Engineer: An aspartate on a helix of Cas2, a CRISPR-associated endoribonuclease from Mycobacterium tuberculosis, sits beside an arginine at the site this antibody Fv covers.

The target: MPTRSREEYFNLPLKVDESSGTIGKMFVLVIYDISDNRRRASLAKILAGFGYRVQESAFEAMLTKGQLAKLVARIDRFAIDCDNIRIYKIRGVAAVTFYGRGRLVSAEEFVFF

The starting Fv: VH: QVQLVQSGAEVKKPGASVKVSCKAFGYTFTDSYIHWVRQAPGQGLEWVGWININLDVANYAQKFQGRVTMTRDTSISTAYMELSRLRSDDTAVYYCARKRSRRYILDIWGQGTMVTVSS VL: DIQMTQSPSSVSASVGDRVTIACRASESDSKYFNWYQQRPGKAPQLLIYAASSLQSGVPSRFSGSGSGTDFTLTINSLQPEDFATYYCQQFYLDPVTFGGGTKLEIK

Predicted complex (target, then binder):
């Protein structure tokens, strides 16, 4: 079976219409692997200020360039050498295919930072 | 080895724009931020903002918000700062400086670009 | 924004003297507190990072100390090449801010 590219894995086109219902915003995915429970919870609180949890260690957000800059600055200050934190700036009209349940666990809570 | 080389001096009229370049040598440009810092004649250092090179996102000091744009071209390892609607108090030497991720220092500085705004 | 109060604004001293420069930040963390030297006509150069760590190539006559909101740069046995302007810097929060500078003049 052929290996999927990152774009195919996320089911996204290579080109983006940035003004589709959200002017100047980008689709951002943050995934992380942090072994310490307190630090993992702290990162989740930071990310909840920008977007929505979609998996135990994954957040999605629709951000302006300015909002993404703030997110990057917060993560850069938070991270230590043993962390694995990845930020994906995803271009294009995102088409997400979902399997199973839990994708729509909507414990939405916005906390001002 | 590792260095930042900036474009030459500029003389501008009030109301014009200026675009200063900062070319990086000897390191992986995309793994860094470029900060811009200016210094008016006889004055101290004033932070203008930064750009994260890989993500192409920037943060500006509030004083410059709406007048400054920071960009980069990774194919030629060059960062840019454009300042619009220039006024005489924008006369300064403009420096670019490197910040590496998770290191909170400006460890490599460009030589500076004098921008003179005069009527 | 974090306010940086640097003192004195200038100091005149002789070769061999000990000079101390102070900087107070309205809010800070020593991990993000730095000192820069700027020689006339040159770009700033990093001297001290994380309040007390010497950057590579910096002579041992330079030292930094401090915690909380109060920081100092000390130059022991001042040399002729040390005439310059010195800036403290906080990198704790954006916007990044510098002290007003201390011009060191050698007698």
């Amino acid at each position: 079976m052929p290996t999927r590219s990152r774009e195919e894995y996320f089911n996204l086109p290579l080109k983006v219409d940035e003004s589709s219902g959200t002017i100047g915003k980008m689709f951002v995915l943050v995934i992380y692997d942090i072994s310490d429970n307190r630090r993992r919870a702290s990162l989740a609180k930071i990310l909840a200020g920008f977007g929505y949890r979609v998996q135990e260690s994954a957040f999605e957000a629709m951000l302006t360039k300015g909002q993404l800059a703030k997110l990057v600055a917060r993560i850069d200050r938070f991270a230590i050498d043993c962390d694995n934190i990845r930020i994906y700036k995803i271009r294009g009209v995102a088409a997400v295919t979902f399997y199973g349940r839990g994708r729509l666990v909507s414990a939405e809570e916005f906390v001002f930072f | 080895q590792v260095q930042l080389v900036q474009s030459g001096a500029e003389v501008k009229k009030p109301g014009a724009s200026v675009k200063v370049s900062c070319k990086a040598f000897g390191y992986t440009f995309t793994d860094s931020y470029i900060h811009w810092v200016r210094q008016a004649p006889g004055q101290g250092l004033e932070w203008v903002g930064w750009i994260n090179i890989n993500l192409d996102v920037a943060n500006y000091a509030q004083k410059f918000q709406g007048r400054v744009t920071m960009t980069r071209d990774t194919s030629i390892s060059t960062a840019y700062m454009e300042l619009s609607r220039l006024r005489s108090d924008d006369t300064a030497v403009y420096y670019c400086a490197r910040k590496r991720s998770r290191r909170y220092i400006l460890d490599i500085w460009g030589q500076g670009t004098m921008v003179t705004v005069s009527s | 924004d974090i306010q940086m109060t640097q003192s004195p604004s200038s100091v005149s001293a002789s070769v061999g003297d000990r000079v101390t420069i102070a900087c107070r930040a309205s809010e800070s963390d020593s991990k993000y507190f730095n000192w820069y030297q700027q020689r006339p006509g040159k770009a700033p150069q990093l001297l001290i990072y994380a309040a007390s760590s010497l950057q590579s190539g910096v002579p041992s006559r330079f030292s930094g100390s401090g915690s909380g909101t109060d920081f100092t740069l000390t130059i022991n046995s001042l040399q002729p090449e040390d005439f310059a302007t010195y800036y403290c810097q906080q990198f704790y929060l954006d916007p990044v801010t510098f002290g007003g500078g201390t011009k060191l003049e050698i007698k």

Analyst: All structures and binding outcomes here are computed, not measured. Numbering is sequential along each chain; binder residues are labelled heavy or light, and the rest belong to Cas2. Your aspartate is Asp76, salt-bridged to heavy Lys99, and its neighbour is Arg77.

Engineer: Say we introduce heavy Y33K+L55Y and light Y32I. The old residues meet Asp76, Val72 and Lys89, and faintly Arg77, respectively. Gain, loss or no change?

Analyst: A large predicted loss. No reliable pose emerges, so contacts cannot explain it. The starting design remains the incumbent.

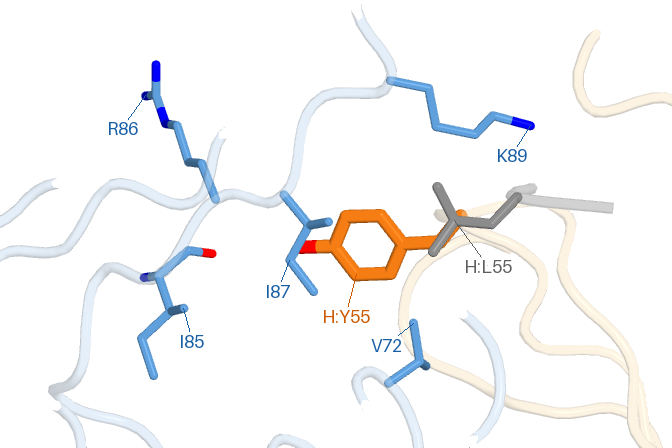
Heavy L55Y near Val72, Ile87 and Lys89, with the old side chain gray, the new orange and target residues blue. Each close-up shows one of several predicted models, with close polar atoms joined by dashes; the discussion ignores those that don't recur across predictions.

Engineer: Heavy Asn52 grazes Val72, and light Tyr32 grazes Arg77. Does heavy N52F with light Y32R leave binding unchanged?

Analyst: No, predicted binding rises, and both carry forward. Heavy Phe52 rests against Val72, and light Arg32 against Arg77 despite their like charges. Covering the hydrophobic valine may outweigh that repulsion.

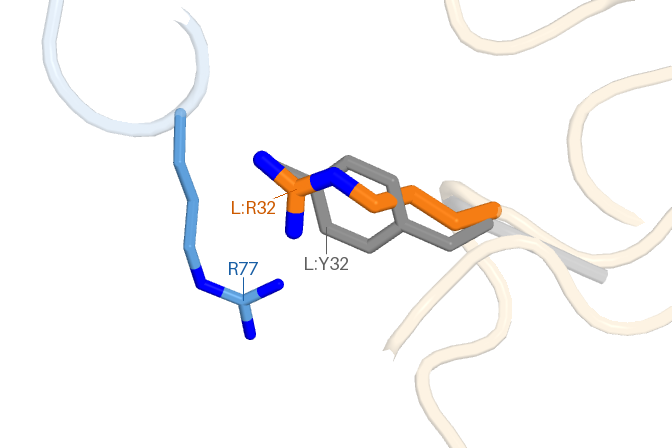
Light Y32R beside Arg77.

Engineer: Describe how heavy Y33F+S101E+Y104F compares with the incumbent. Heavy Tyr33 covers Val72 and Asp76, heavy Ser101 skims Asp76, and heavy Tyr104 hydrogen-bonds to Asp76 and Arg77's backbone.

Analyst: It is predicted to bind more tightly and takes over. Heavy Phe33 and Glu101 keep the old contacts, heavy Phe104 lies against Asp76 and Arg77, and light Asp94 gains a salt bridge to Arg77. Ring packing may matter more than the hydroxyls.

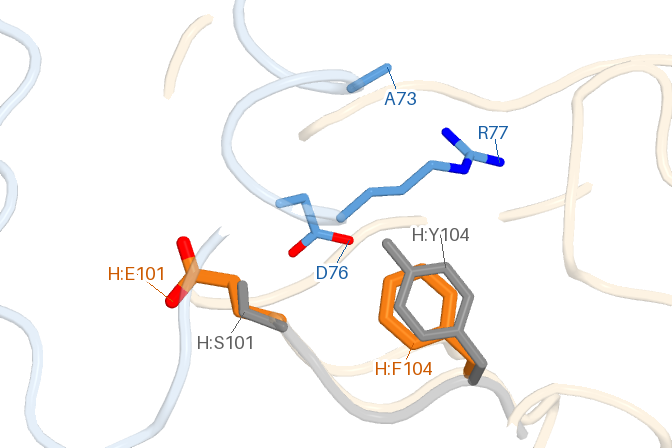
Heavy Y104F+S101E with Ala73, Asp76 and Arg77.

Engineer: Does heavy W50H+R102I with light R32D damage the interface? Heavy Trp50 touches Ala69. Heavy Arg102 contacts Asp76, Ala79 and Ile80 and salt-bridges Asp81, while light Arg32 hydrogen-bonds to Arg77's backbone.

Analyst: Yes, modelled binding suffers badly. Light Asp32 pairs with Arg77, but heavy His50 loses Ala69, and heavy Ile102 meets Asp81 without a countercharge. Those losses probably dominate.

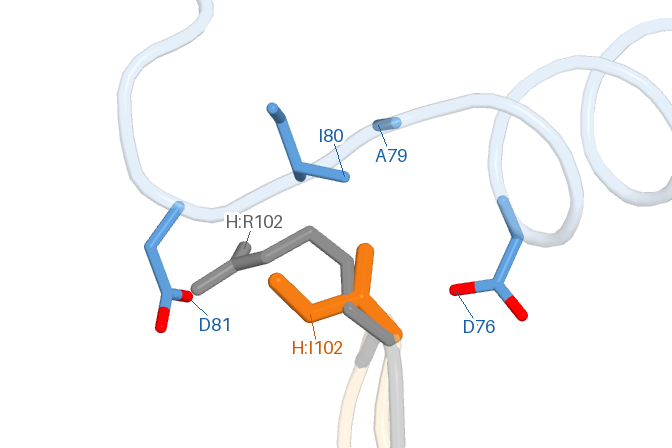
Heavy R102I near Asp76 and Asp81, with the old binder laid onto the new pose.

Engineer: Is heavy N54G with light Y92D a gain-of-binding variant? Heavy Asn54 has no stable contact; light Tyr92's backbone hydrogen-bonds to Arg77.

Analyst: Yes, a slight predicted gain, and both stay. Heavy Gly54 makes no lasting contact and light Asp92 only brushes Arg77, leaving the gain unexplained.

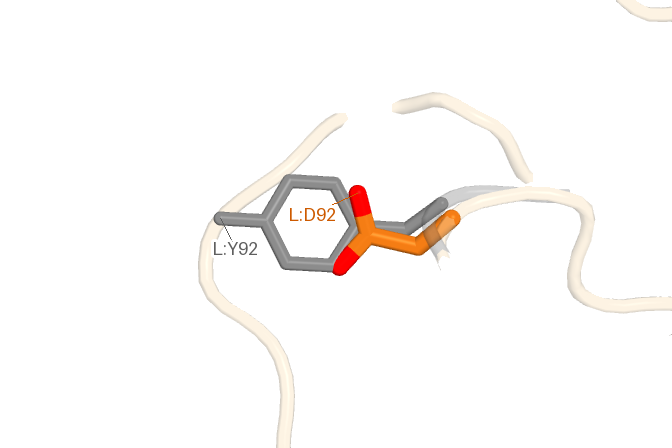
Light Y92D, with no target residue close enough to draw.

Engineer: What is the expected effect of heavy F33Y+G54N with light R32Y? Heavy Phe33 covers Val72 and Asp76, heavy Gly54 is free, and light Arg32 contacts Arg77.

Analyst: It is expected to diminish binding. Heavy Tyr33 packs as before and heavy Asn54 stays free, but light Tyr32 scarcely reaches Arg77. Contacts lost elsewhere, with Ile80, Asp81 and Ile87, may contribute.

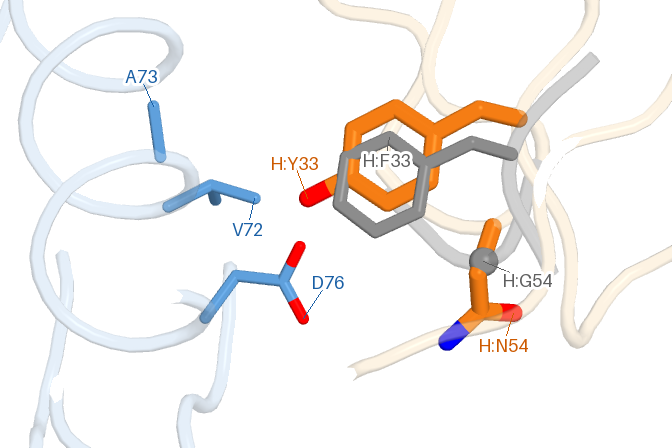
Heavy F33Y+G54N with Val72, Ala73 and Asp76.

Engineer: Say we make heavy R102W+F104Y, replacing the arginine paired with Asp81 and the ring against Asp76 and Arg77. Gain, loss or neither?

Analyst: A large computed loss, despite new hydrogen bonds from heavy Tyr104. Heavy Trp102 still packs, but Asp81 loses its salt bridges to heavy positions 102 and 103, a plausible cause.

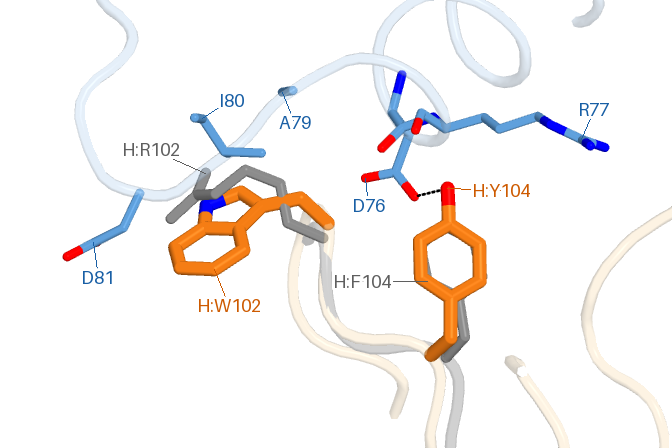
Heavy R102W+F104Y with Asp76, Arg77 and Asp81.

Engineer: Does heavy R102F with light D92Q leave binding unchanged? The old residues pair with Asp81 and brush Arg77, respectively.

Analyst: No, predicted binding falls. Light Gln92's backbone bonds to Arg77 and heavy Phe102 keeps the packing, but a ring apparently cannot replace the charge.

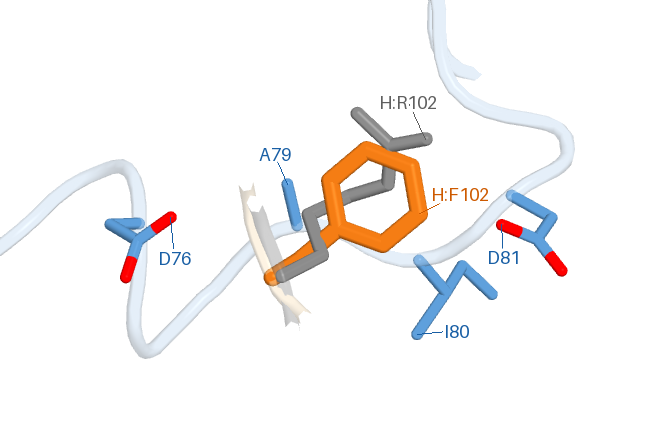
Heavy R102F with Asp76, Ala79, Ile80 and Asp81.

Engineer: How does heavy E101S with light R32Y+F91L compare? Heavy Glu101 skims Asp76, light Arg32 contacts Arg77, and light Phe91 has no steady partner.

Analyst: Modelled binding roughly matches the incumbent, which stays. Light Tyr32 lies against Arg77, light Leu91 grazes it, and heavy Ser101 skims Asp76 and Phe113. New packing near Cas2's C-terminus may offset a lost salt bridge to Lys65.

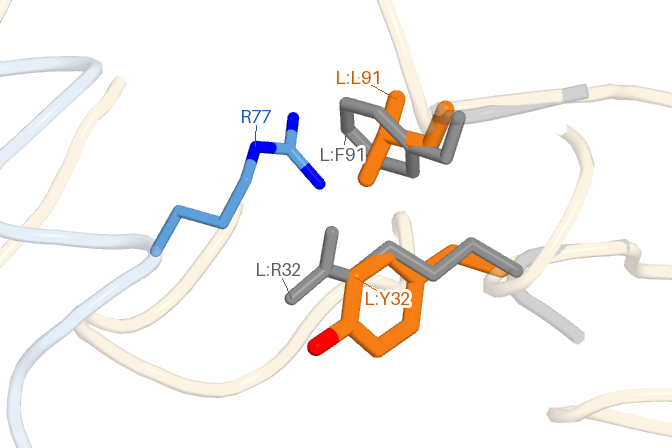
Light R32Y+F91L beside Arg77, with the old binder laid onto the new pose.

Engineer: Does heavy F33R+F52L+K99N harm the interface? Both rings cover Val72, and the lysine pairs with Asp76.

Analyst: Yes, predicted binding drops sharply and the pose shifts. Heavy Leu52 retains Val72, heavy Arg33 leaves it and bridges Asp76, and heavy Asn99 disengages. The new bridge seemingly cannot make up for the lost rings and lysine.

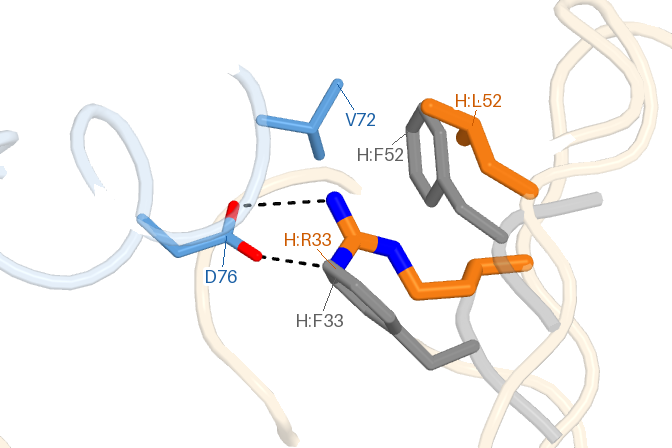
Heavy F33R+F52L with Val72 and Asp76.

Engineer: Should heavy I105R with light F33L+P95S count as gaining binding? None of the old residues steadily touches Cas2.

Analyst: Yes, slightly, by prediction, and it becomes the incumbent. The new residues make no steady contact either, yet light Asp29 now pairs with Arg77, light Asp94 pairs with Lys70, and light Leu93 meets Arg74. The loops may settle differently.

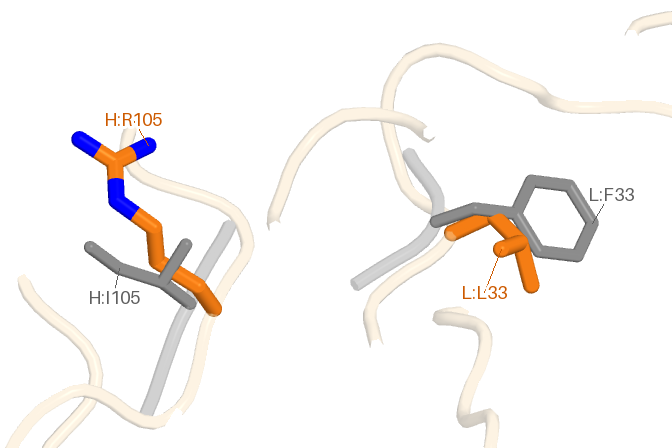
Heavy I105R and light F33L, with no target residue close enough to draw.

Engineer: What should we expect from heavy F52L+E101S with light D92L? The old residues cover Val72, skim Asp76 and make a backbone bond to Arg77, respectively.

Analyst: Weaker binding is expected. Those contacts persist and light Leu93 packs more widely, but light Asp29 loses its bridge. Leucine may cover Val72 less well, or light position 92 may prefer an acid.

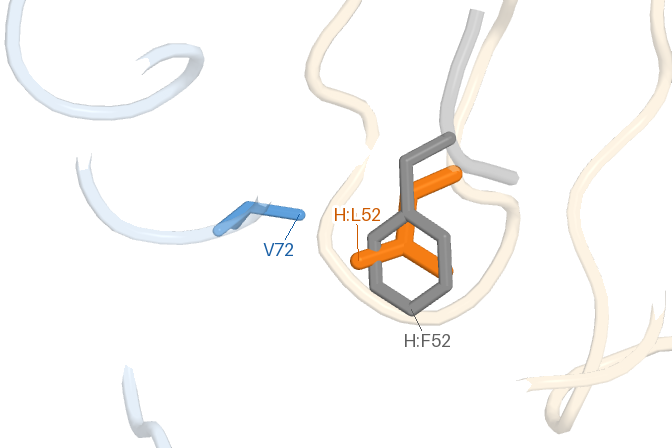
Heavy F52L beside Val72.

Engineer: Say we make heavy E101S with light R32Y, where glutamate skims Asp76 and arginine bonds to Arg77's backbone. Gain, loss or no change?

Analyst: No real predicted change, so the incumbent stays. Light Tyr32 rests on Arg77, and light Asp29 again loses its bridge. That bridge and both replaced side chains therefore look dispensable.

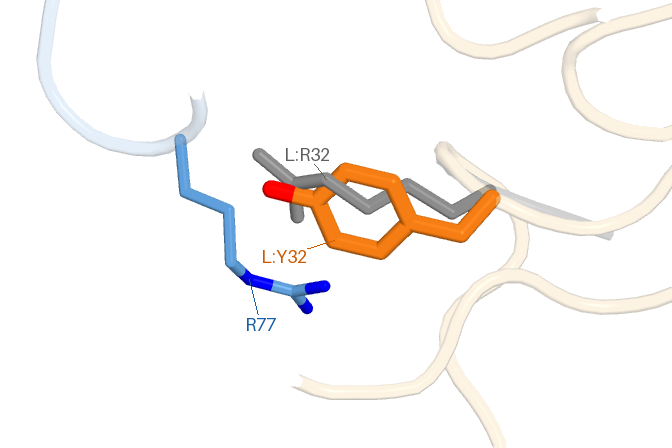
Light R32Y beside Arg77.

Engineer: Is binding unchanged by heavy F33H+R102Y with light D92E? The old residues cover Val72 and Asp76, pair with Asp81, and bond to Arg77, respectively.

Analyst: No, computed binding goes down. Light Glu92 keeps the backbone bond, but heavy His33 hardly reaches its partners, and heavy Tyr102 offers Asp81 a hydrogen bond instead of a salt bridge. Either could be costly.

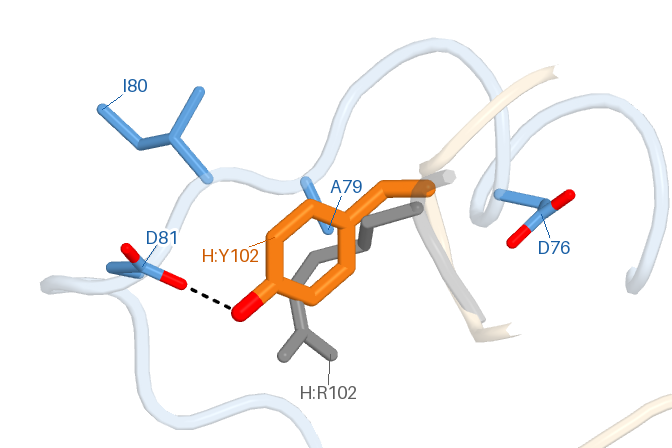
Heavy R102Y with Asp76, Ala79, Ile80 and Asp81.

Engineer: Describe binding for heavy V57Y+R102Y with light F91E. The valine sits against Leu68 and Ala69, the arginine pairs with Asp81, and the phenylalanine grazes Arg77.

Analyst: It is predicted to be far weaker than the incumbent's. Without a trustworthy pose, the cause stays open.

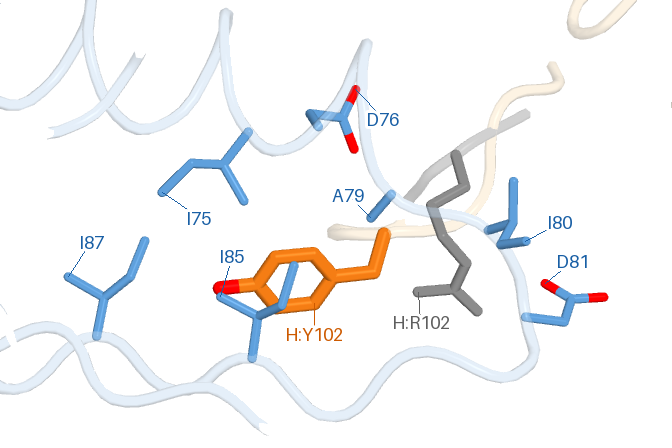
Heavy R102Y with Asp76, Asp81 and Ile87.

Engineer: Does heavy V57F with light R32E+L93D damage the interface? The old residues touch Leu68 and Ala69, Arg77, and Arg74, respectively.

Analyst: Yes, predicted binding suffers greatly. Heavy Phe57 adds Met26 and Lys65, light Glu32 meets Arg77, and light Asp93 bridges Lys70. However, the pose shifts and heavy Arg102 loses Asp76, Ala79 and Asp81, probably outweighing those additions.

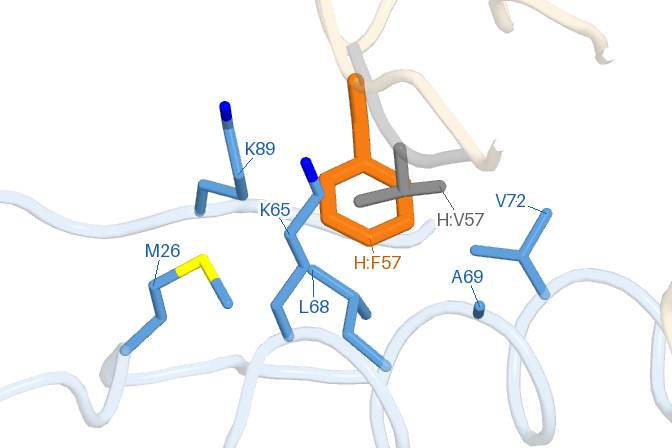
Heavy V57F with Met26, Lys65, Leu68 and Ala69.

Engineer: Which design is best overall?

Analyst: The one carrying heavy Y33F+N52F+N54G+S101E+Y104F+I105R and light Y32R+F33L+Y92D+P95S. Its predicted binding is far better than the start's, with a confidently modelled interface.

Its sequence: VH: QVQLVQSGAEVKKPGASVKVSCKAFGYTFTDSFIHWVRQAPGQGLEWVGWIFIGLDVANYAQKFQGRVTMTRDTSISTAYMELSRLRSDDTAVYYCARKRERRFRLDIWGQGTMVTVSS VL: DIQMTQSPSSVSASVGDRVTIACRASESDSKRLNWYQQRPGKAPQLLIYAASSLQSGVPSRFSGSGSGTDFTLTINSLQPEDFATYYCQQFDLDSVTFGGGTKLEIK

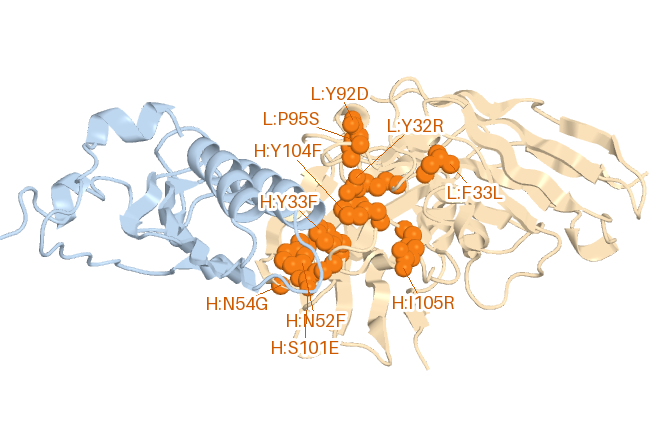
The final complex, with Cas2 pale blue, the binder pale orange and changed side chains as orange spheres.

Engineer: What does this target want from a binder?

Analyst: The predictions favor positive charge facing its aspartates: heavy Lys99 at Asp76, and heavy Arg102 and Arg103 at Asp81. They favor phenylalanines at heavy 33, 52 and 104 over Val72, Asp76 and Arg77, flanked by hydrophobic heavy Trp50, Leu55 and Val57. The light chain meets Lys70, Arg74 and Arg77 with acids and packing, and accepts arginine or tyrosine at its position 32.

They disfavor replacing heavy Arg102 with a neutral residue, putting lysine, arginine or histidine at heavy 33, or enlarging heavy Val57 to an aromatic. Every such variant fares worse, though each carries other substitutions, so individual blame remains an inference.